User: The target is a PhoU domain-containing protein: MLKVSASQRAAMSIAVDARRARELADAIHPELRAQGPDVMKAYAEDVAHGTILDTITQCYARGIRDKDQILNLCYIRFIINADVFKHESFAYILNNGLMHPYAKARHLILSFFAINAMRAGA

The starting antibody Fv, numbered sequentially along each chain, is: VH: EVQLLESGGGLVQPGGSLRLSCAASGITLKSSRGLYWVRQAPGKGLEWIGSIIKIFDYSTYYADSAKGRFTISRDNSKNTLYLQMNSLRAEDTAVYYCARQERLLTFTMDLWGQGTLVTVSS VL: DIQMTQSPSSLSASVGDRVTITCQASESVNNNYLAWYQQKPGKAPKLLIYRASSLESGVPSRFSGSGSGTDFTLTISSLQPEDFATYYCQQFYVTTSFIWTFGGGTKVEIK

Folding the sequences together gives this model.
Amino acid sequence: MLKVSASQRAAMSIAVDARRARELADAIHPELRAQGPDVMKAYAEDVAHGTILDTITQCYARGIRDKDQILNLCYIRFIINADVFKHESFAYILNNGLMHPYAKARHLILSFFAINAMRAGA
Amino acid sequence: EVQLLESGGGLVQPGGSLRLSCAASGITLKSSRGLYWVRQAPGKGLEWIGSIIKIFDYSTYYADSAKGRFTISRDNSKNTLYLQMNSLRAEDTAVYYCARQERLLTFTMDLWGQGTLVTVSS
Amino acid sequence: DIQMTQSPSSLSASVGDRVTITCQASESVNNNYLAWYQQKPGKAPKLLIYRASSLESGVPSRFSGSGSGTDFTLTISSLQPEDFATYYCQQFYVTTSFIWTFGGGTKVEIK
Repeated sequence: MLKVSASQRAAMSIAVDARRARELADAIHPELRAQGPDVMKAYAEDVAHGTILDTITQCYARGIRDKDQILNLCYIRFIINADVFKHESFAYILNNGLMHPYAKARHLILSFFAINAMRAGA
Repeated sequence: EVQLLESGGGLVQPGGSLRLSCAASGITLKSSRGLYWVRQAPGKGLEWIGSIIKIFDYSTYYADSAKGRFTISRDNSKNTLYLQMNSLRAEDTAVYYCARQERLLTFTMDLWGQGTLVTVSS
Repeated sequence: DIQMTQSPSSLSASVGDRVTITCQASESVNNNYLAWYQQKPGKAPKLLIYRASSLESGVPSRFSGSGSGTDFTLTISSLQPEDFATYYCQQFYVTTSFIWTFGGGTKVEIK
């Protein structure tokens, strides 16, 4: 009978997530570049890739796995030139333990539009 | 070759119905970030009619002039966008364009069809 | 809701002229959702500028967009024969609903 300790399961899960995050970052990076030269113009190539990878890692830590949602959160991070996951305006969503990860990501994206529209209106 | 092609326009009496089609080739409508209907009355400007937006789980949105009378739908298996127009009025006479959004969160129309003419006249 | 007013409604210009078209919103709009289109007679519109100032692929560099808040400008630095057309601004606006609004258009004619 093969048994895997909780410590071993955690280590295996971290390794799988790290590999998946690298694979997804490799797929997302060219798609974000295709959005136009203005999206990533403040970033060197390696800094931009690292930012994408960090965003994916932060998503995975919160159970956010939908590739389209992650792509949009990456895009938003480059547009506001700030870490969405450290931004106080989004902390209430990020820390909501009762919200399903898909709904959490959807609410983050919708909250960006609400904040973005209010600032343009101000 | 990437294109959108509208069809189904024609002459219809007030109170009548008509269904417009927009066939896509070289692109997949399911992966488009937005799909749009825009009309232009003879000698007039452009008027947005309605949208389907991918990031909002393919929710539909309508101009006030279209609400309750027009319905946007799509058939992904036929790669075709539709506009069902009911209770047509003379002021609905226009060239109807379908359009696509490729870029994330721009809400702009980067690919347009050639248009189809709808004439509402007794 | 937001009204988009383009000025002028028409203008006459010669090849080589610098042309400036303005779009004024009744309320402040987000630059990320402001676009410019070109439409030639009998043809569909063509996207020129997205995000207020970003050039669409294949659009000549003589076109530029600028502005913020309520006032936006499309500039053609040296008008060419193929630039005689009608130009529209467009915005996407978030209120209790999602709304797309076009300006009334600016027709650029040969002098």

Expert: All structures and outcomes here are computed predictions, unconfirmed by experiment.

User: Heavy-chain H:R103 and light-chain L:R51 hydrogen-bond to the backbone of target Q35 (target residues go unprefixed). L:R51 also bonds to D38 and Y75, while H:F107 rests against F113. Is H:R103Q+H:F107M+L:R51D harmful or helpful to the complex?

Expert: Harmful, by prediction. No reliable pose emerges, but an aspartate replacing the salt-bridging arginine may repel D38.

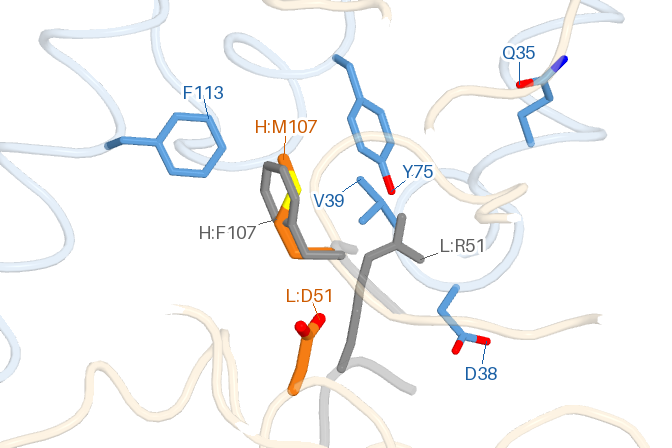
L:R51D and H:F107M near Q35, D38, Y75 and F113, with old side chains gray, new ones orange and target residues blue. Only one of the repeated predictions is pictured each time, with dashes for its possible hydrogen bonds; the discussion ignores those that don't recur across predictions.

User: H:I55 lies against N72 and I109. How does H:I55L look for binding?

Expert: Poor; predicted binding deteriorates. Leucine's placement is uncertain, but it is similarly hydrophobic, so the branching may matter.

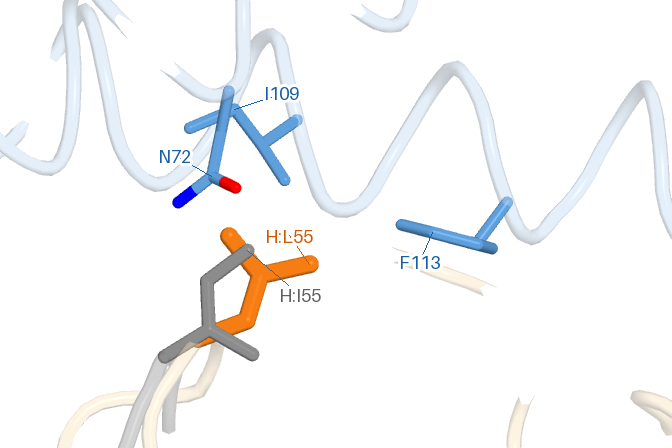
H:I55L beside N72, I109 and F113.

User: H:L104 contacts Q35, L71 and Y75; L:Y33 contacts F113 and N116; L:R51 pairs with D38. How should H:L104F+L:Y33I+L:R51N rank against the working design?

Expert: Below it in predicted binding. The contacts are unresolved; crowding by phenylalanine or lost light-chain polar bonds could contribute.

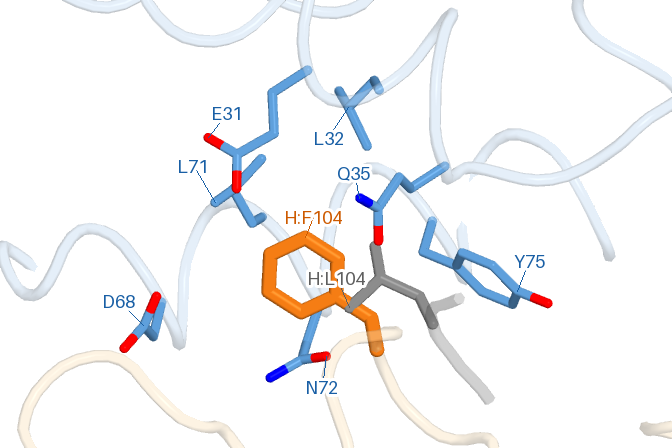
H:L104F among Q35, L71 and Y75.

User: H:R33 salt-bridges E31, H:L104 sits against L71 and Y75, and framework L:Y50 grazes Q35 through D38. Does H:R33Q+H:L104I+L:Y50I harm or help?

Expert: It is predicted to harm the complex, and gives no dependable structure. Neutral glutamine cannot keep the salt bridge, though no swap is isolated.

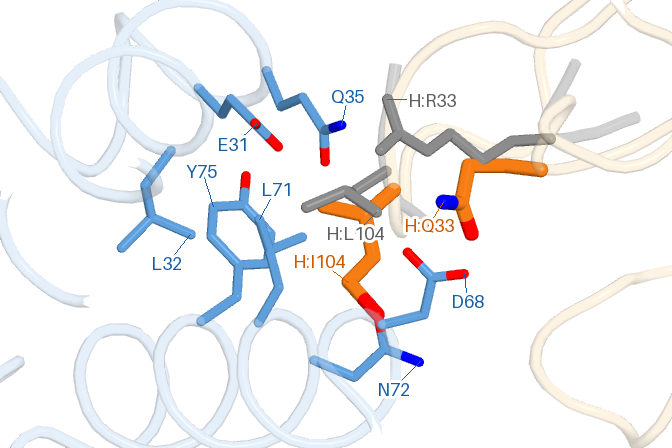
H:L104I and H:R33Q near E31, Q35, L71 and Y75.

User: H:K54 pairs with D68, H:I55 meets N72 and I109, and L:N30 bonds to N116 and contacts A120. How does H:K54R+H:I55N+L:N30L look?

Expert: Poor, with weaker binding expected. The geometry is uncertain. The charge survives, but H:55 turns polar and L:30 loses its hydrogen-bonding amide, either of which might hurt.

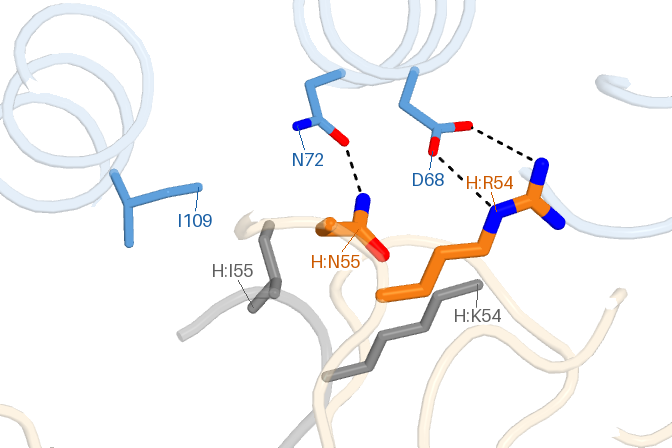
H:I55N and H:K54R beside D68, N72 and I109.

User: H:R33 pairs with E31, L:V29 brushes A120, and L:S54 hydrogen-bonds to D38. Where does H:R33Y+L:V29I+L:S54G rank?

Expert: Below the working design in the predictions. The mutant has no settled pose, but it removes groups that engage two target acids, a plausible cost.

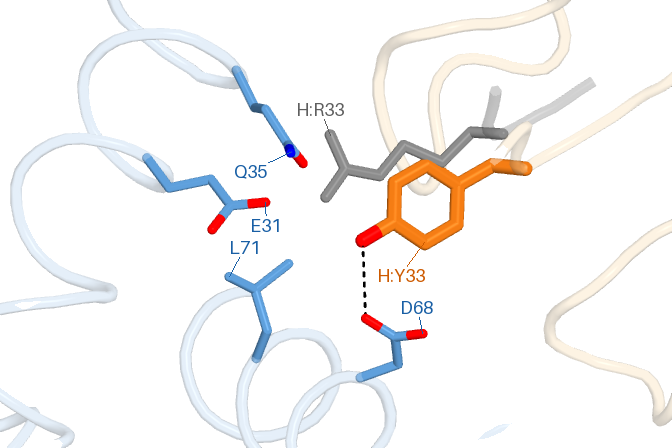
H:R33Y near E31, Q35, D68 and L71.

User: H:R33, L:N30 and L:R51 have the polar partners E31, N116 and D38, respectively. Is H:R33Y+L:N30T+L:R51A harmful or helpful?

Expert: Harmful, as modelled. New contacts cannot be assigned, although giving up both arginines' salt bridges could explain it.

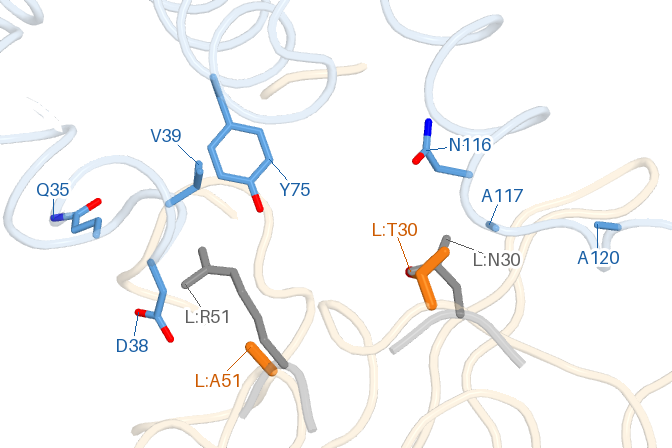
L:N30T and L:R51A near D38, Y75, N116 and A120.

User: How does H:R33Y look alone, replacing just the partner of E31?

Expert: Poor; computed binding weakens, this time from that swap alone. Tyrosine's position is unclear, but every mutant lacking this arginine has fared worse, suggesting that positive charge suits the spot.

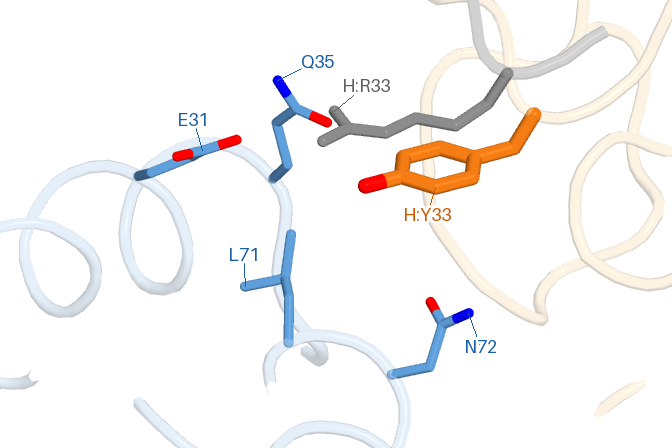
H:R33Y beside E31, Q35, L71 and N72.

User: H:E102 has no stable target contact, L:N30 engages N116 and A120, and L:Y50 skims Q35 through D38. How should H:E102Y+L:N30S+L:Y50I rank?

Expert: Above the working design in predicted binding, so all three swaps carry forward. H:Y102 lies against A34 and Q35, its backbone hydrogen-bonding to Q35. L:S30 only grazes A117, and L:I50 makes no lasting contact.

The pose shifts: H:S31 gains a bond to Q35, H:R33 to D68 and H:R103 to G36, while H:F56 leaves L110 and H:D57 loses target Y102 and R106. An aromatic ring may suit this helix better than an acid, but the swaps cannot be credited separately.

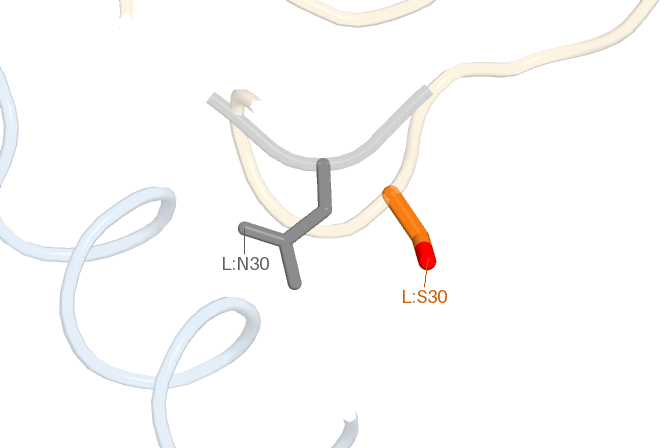
L:N30S, with the old binder superimposed on the new pose.

User: L:S30 grazes A117, while L:N31 and L:T96 lack steady partners. Does L:S30F+L:N31L+L:T96L harm or help?

Expert: It harms the predicted complex severely. With no trustworthy pose, contacts offer no explanation; these loops may tolerate hydrophobic bulk poorly.

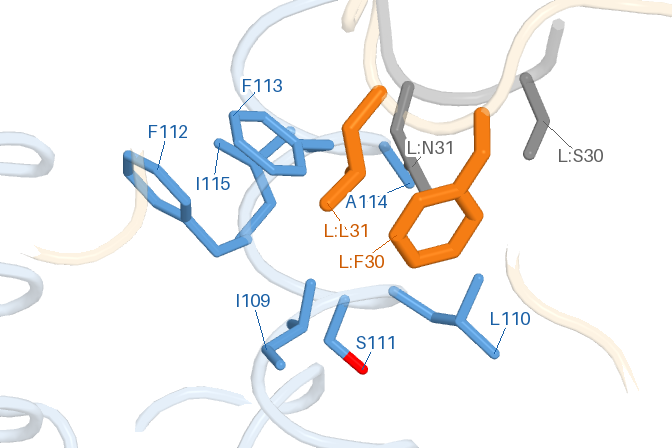
L:N31L and L:S30F overlaid on the earlier pose, near I109 through I115.

User: H:R103 now contacts Q35, bonds to the G36 backbone and salt-bridges D38. L:T95 and L:T96 have no regular contacts. How does H:R103V+L:T95E+L:T96V look?

Expert: Very poor; predicted binding falls sharply. The structure is uncertain, but valine cannot reproduce arginine's polar bonds, making that swap the likeliest suspect.

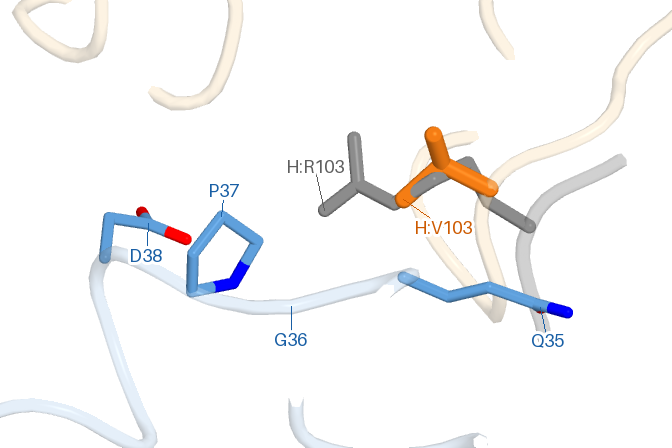
H:R103V beside Q35, G36, P37 and D38.

User: H:Y102 covers A34 and Q35. Where does H:Y102R rank?

Expert: Far below the working design, by prediction. Arginine cannot be placed reliably; its flexible, charged chain probably substitutes badly for a flat ring.

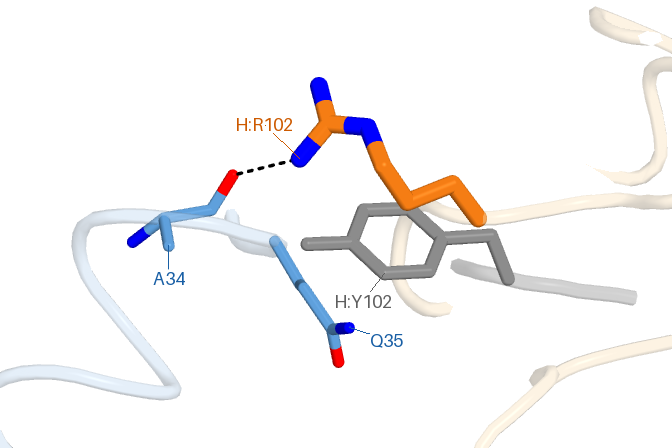
H:Y102R beside A34 and Q35.

User: L:F98 has no consistent target contact. Is L:F98V harmful or helpful?

Expert: Harmful in the prediction, with no clear pose. Contacts do not explain this; perhaps the ring supports the neighboring loops.

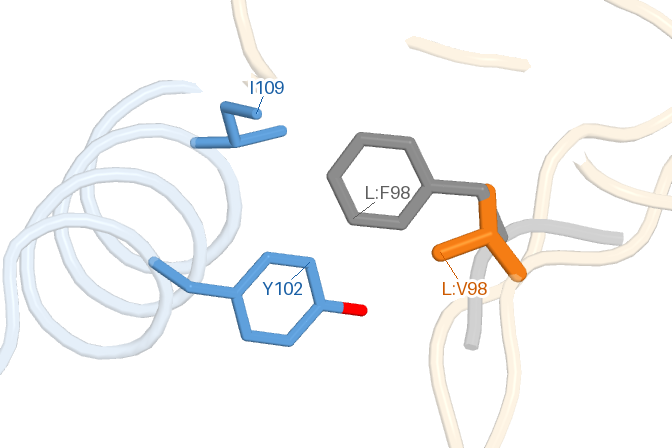
L:F98V overlaid on the earlier pose, near target Y102 and I109.

User: H:F56 brushes R106, H:Y102 covers A34 and Q35, and L:S30 grazes A117. How does H:F56G+H:Y102H+L:S30N look?

Expert: Poor; binding is expected to weaken. The new contacts are unknown, but lost aromatic surface or a loop loosened by glycine could be responsible.

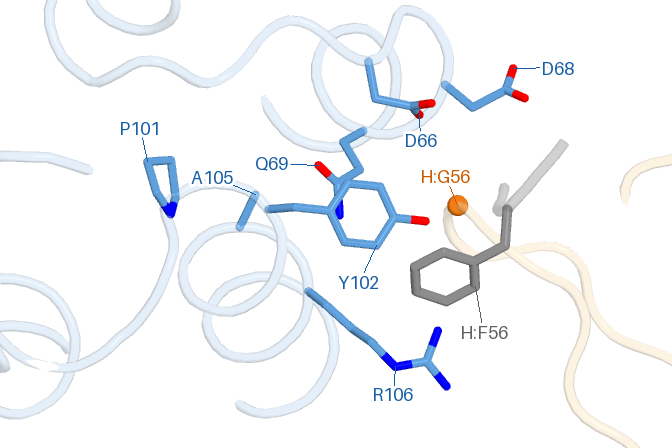
H:F56G near target D68, Y102 and R106.

User: L:R51 now makes only glancing contact with Y75. How should L:R51L rank?

Expert: Far above the working design in predicted binding, and the swap is kept. Leucine merely brushes M118, but the pose moves again: H:F56 regains L110, and the L:N31 backbone bonds to N116.

The gain is probably indirect. L:R51 has already lost its D38 salt bridge, so shedding a long, charged side chain may let the Fv settle. The earlier aspartate, asparagine and alanine swaps come with other changes, in a design where that bridge is intact.

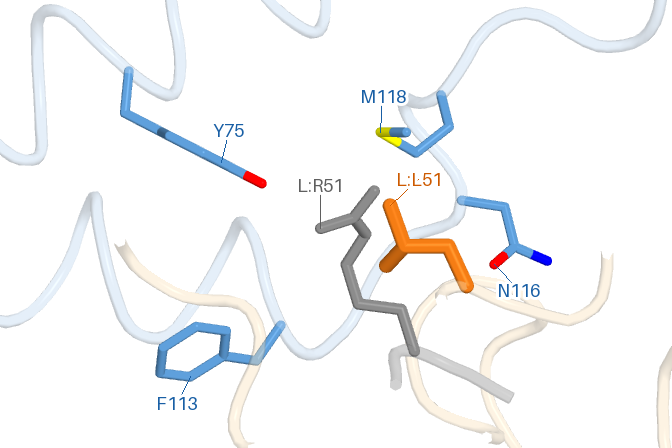
L:R51L near Y75, F113, N116 and M118.

User: H:L105 nestles among N72, Y75, I76 and F113. Does H:L105Y harm or help?

Expert: It is predicted to do great harm. No convincing pose results; tyrosine is probably too large or polar for this largely hydrophobic site.

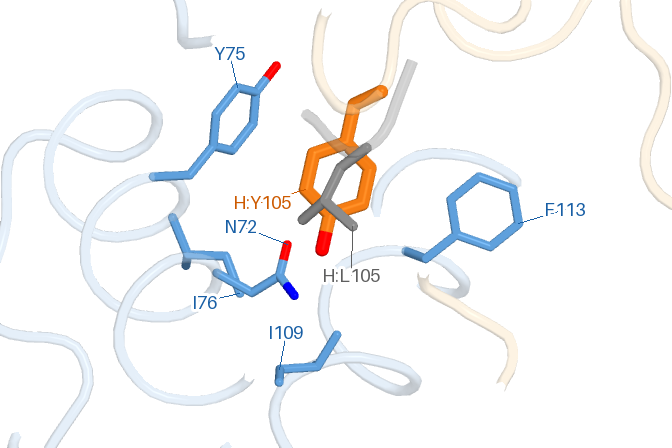
H:L105Y among N72, Y75, I76 and F113.

User: H:S31 and H:L104 bond to Q35 through their backbones, and H:L104 also presses on Q35, L71 and Y75. L:S30 skims F113, I115 and N116. How does H:S31R+H:L104A+L:S30Y look?

Expert: Poor; modelled binding declines. Both backbone bonds survive and L:Y30 reaches A120, but alanine keeps only the Y75 packing. In a shifted pose, H:F56 trades R106 for F113 and H:D57 recovers target Y102 and R106, while H:L105 loses N72 and L:N31 loses N116. The missing leucine bulk may outweigh the gains, though it is not tested alone.

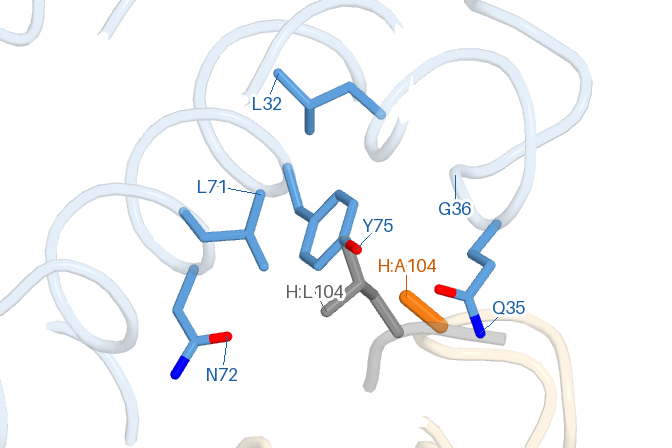
H:L104A among Q35, L71 and Y75.

User: Which design comes out best overall?

Expert: The one carrying H:E102Y+L:N30S+L:Y50I+L:R51L. It is predicted to bind far better than the start, with moderate confidence in its interface: VH: EVQLLESGGGLVQPGGSLRLSCAASGITLKSSRGLYWVRQAPGKGLEWIGSIIKIFDYSTYYADSAKGRFTISRDNSKNTLYLQMNSLRAEDTAVYYCARQYRLLTFTMDLWGQGTLVTVSS VL: DIQMTQSPSSLSASVGDRVTITCQASESVSNNYLAWYQQKPGKAPKLLIILASSLESGVPSRFSGSGSGTDFTLTISSLQPEDFATYYCQQFYVTTSFIWTFGGGTKVEIK

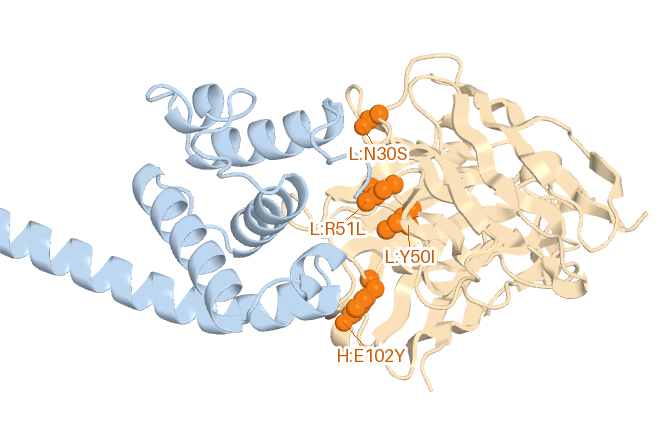
The final complex, with the target pale blue, the binder pale orange and changed side chains as orange spheres.

User: What does this target want from a binder?

Expert: The predictions favor an interface centered on CDR-H3: tyrosine at H:102 against A34 and Q35, arginine at H:103 for D38, and leucines at H:104 and H:105 along the helix bearing Y75. They also favor arginine at H:33 for E31, isoleucine at H:55 by N72, and, in this pose, leucine over arginine at L:51.

Hydrophobic and aromatic residues complete the modelled interface. H:F56 covers R106, I109 and L110, while H:F107, L:Y33, L:F92, L:V94 and L:F98 surround F113.

The predictions disfavor charge at H:102, tyrosine at H:33 or H:105, leucine at H:55 and valine at L:98. Replacing H:R103 or H:L104 also looks costly, though that evidence comes only from combined swaps.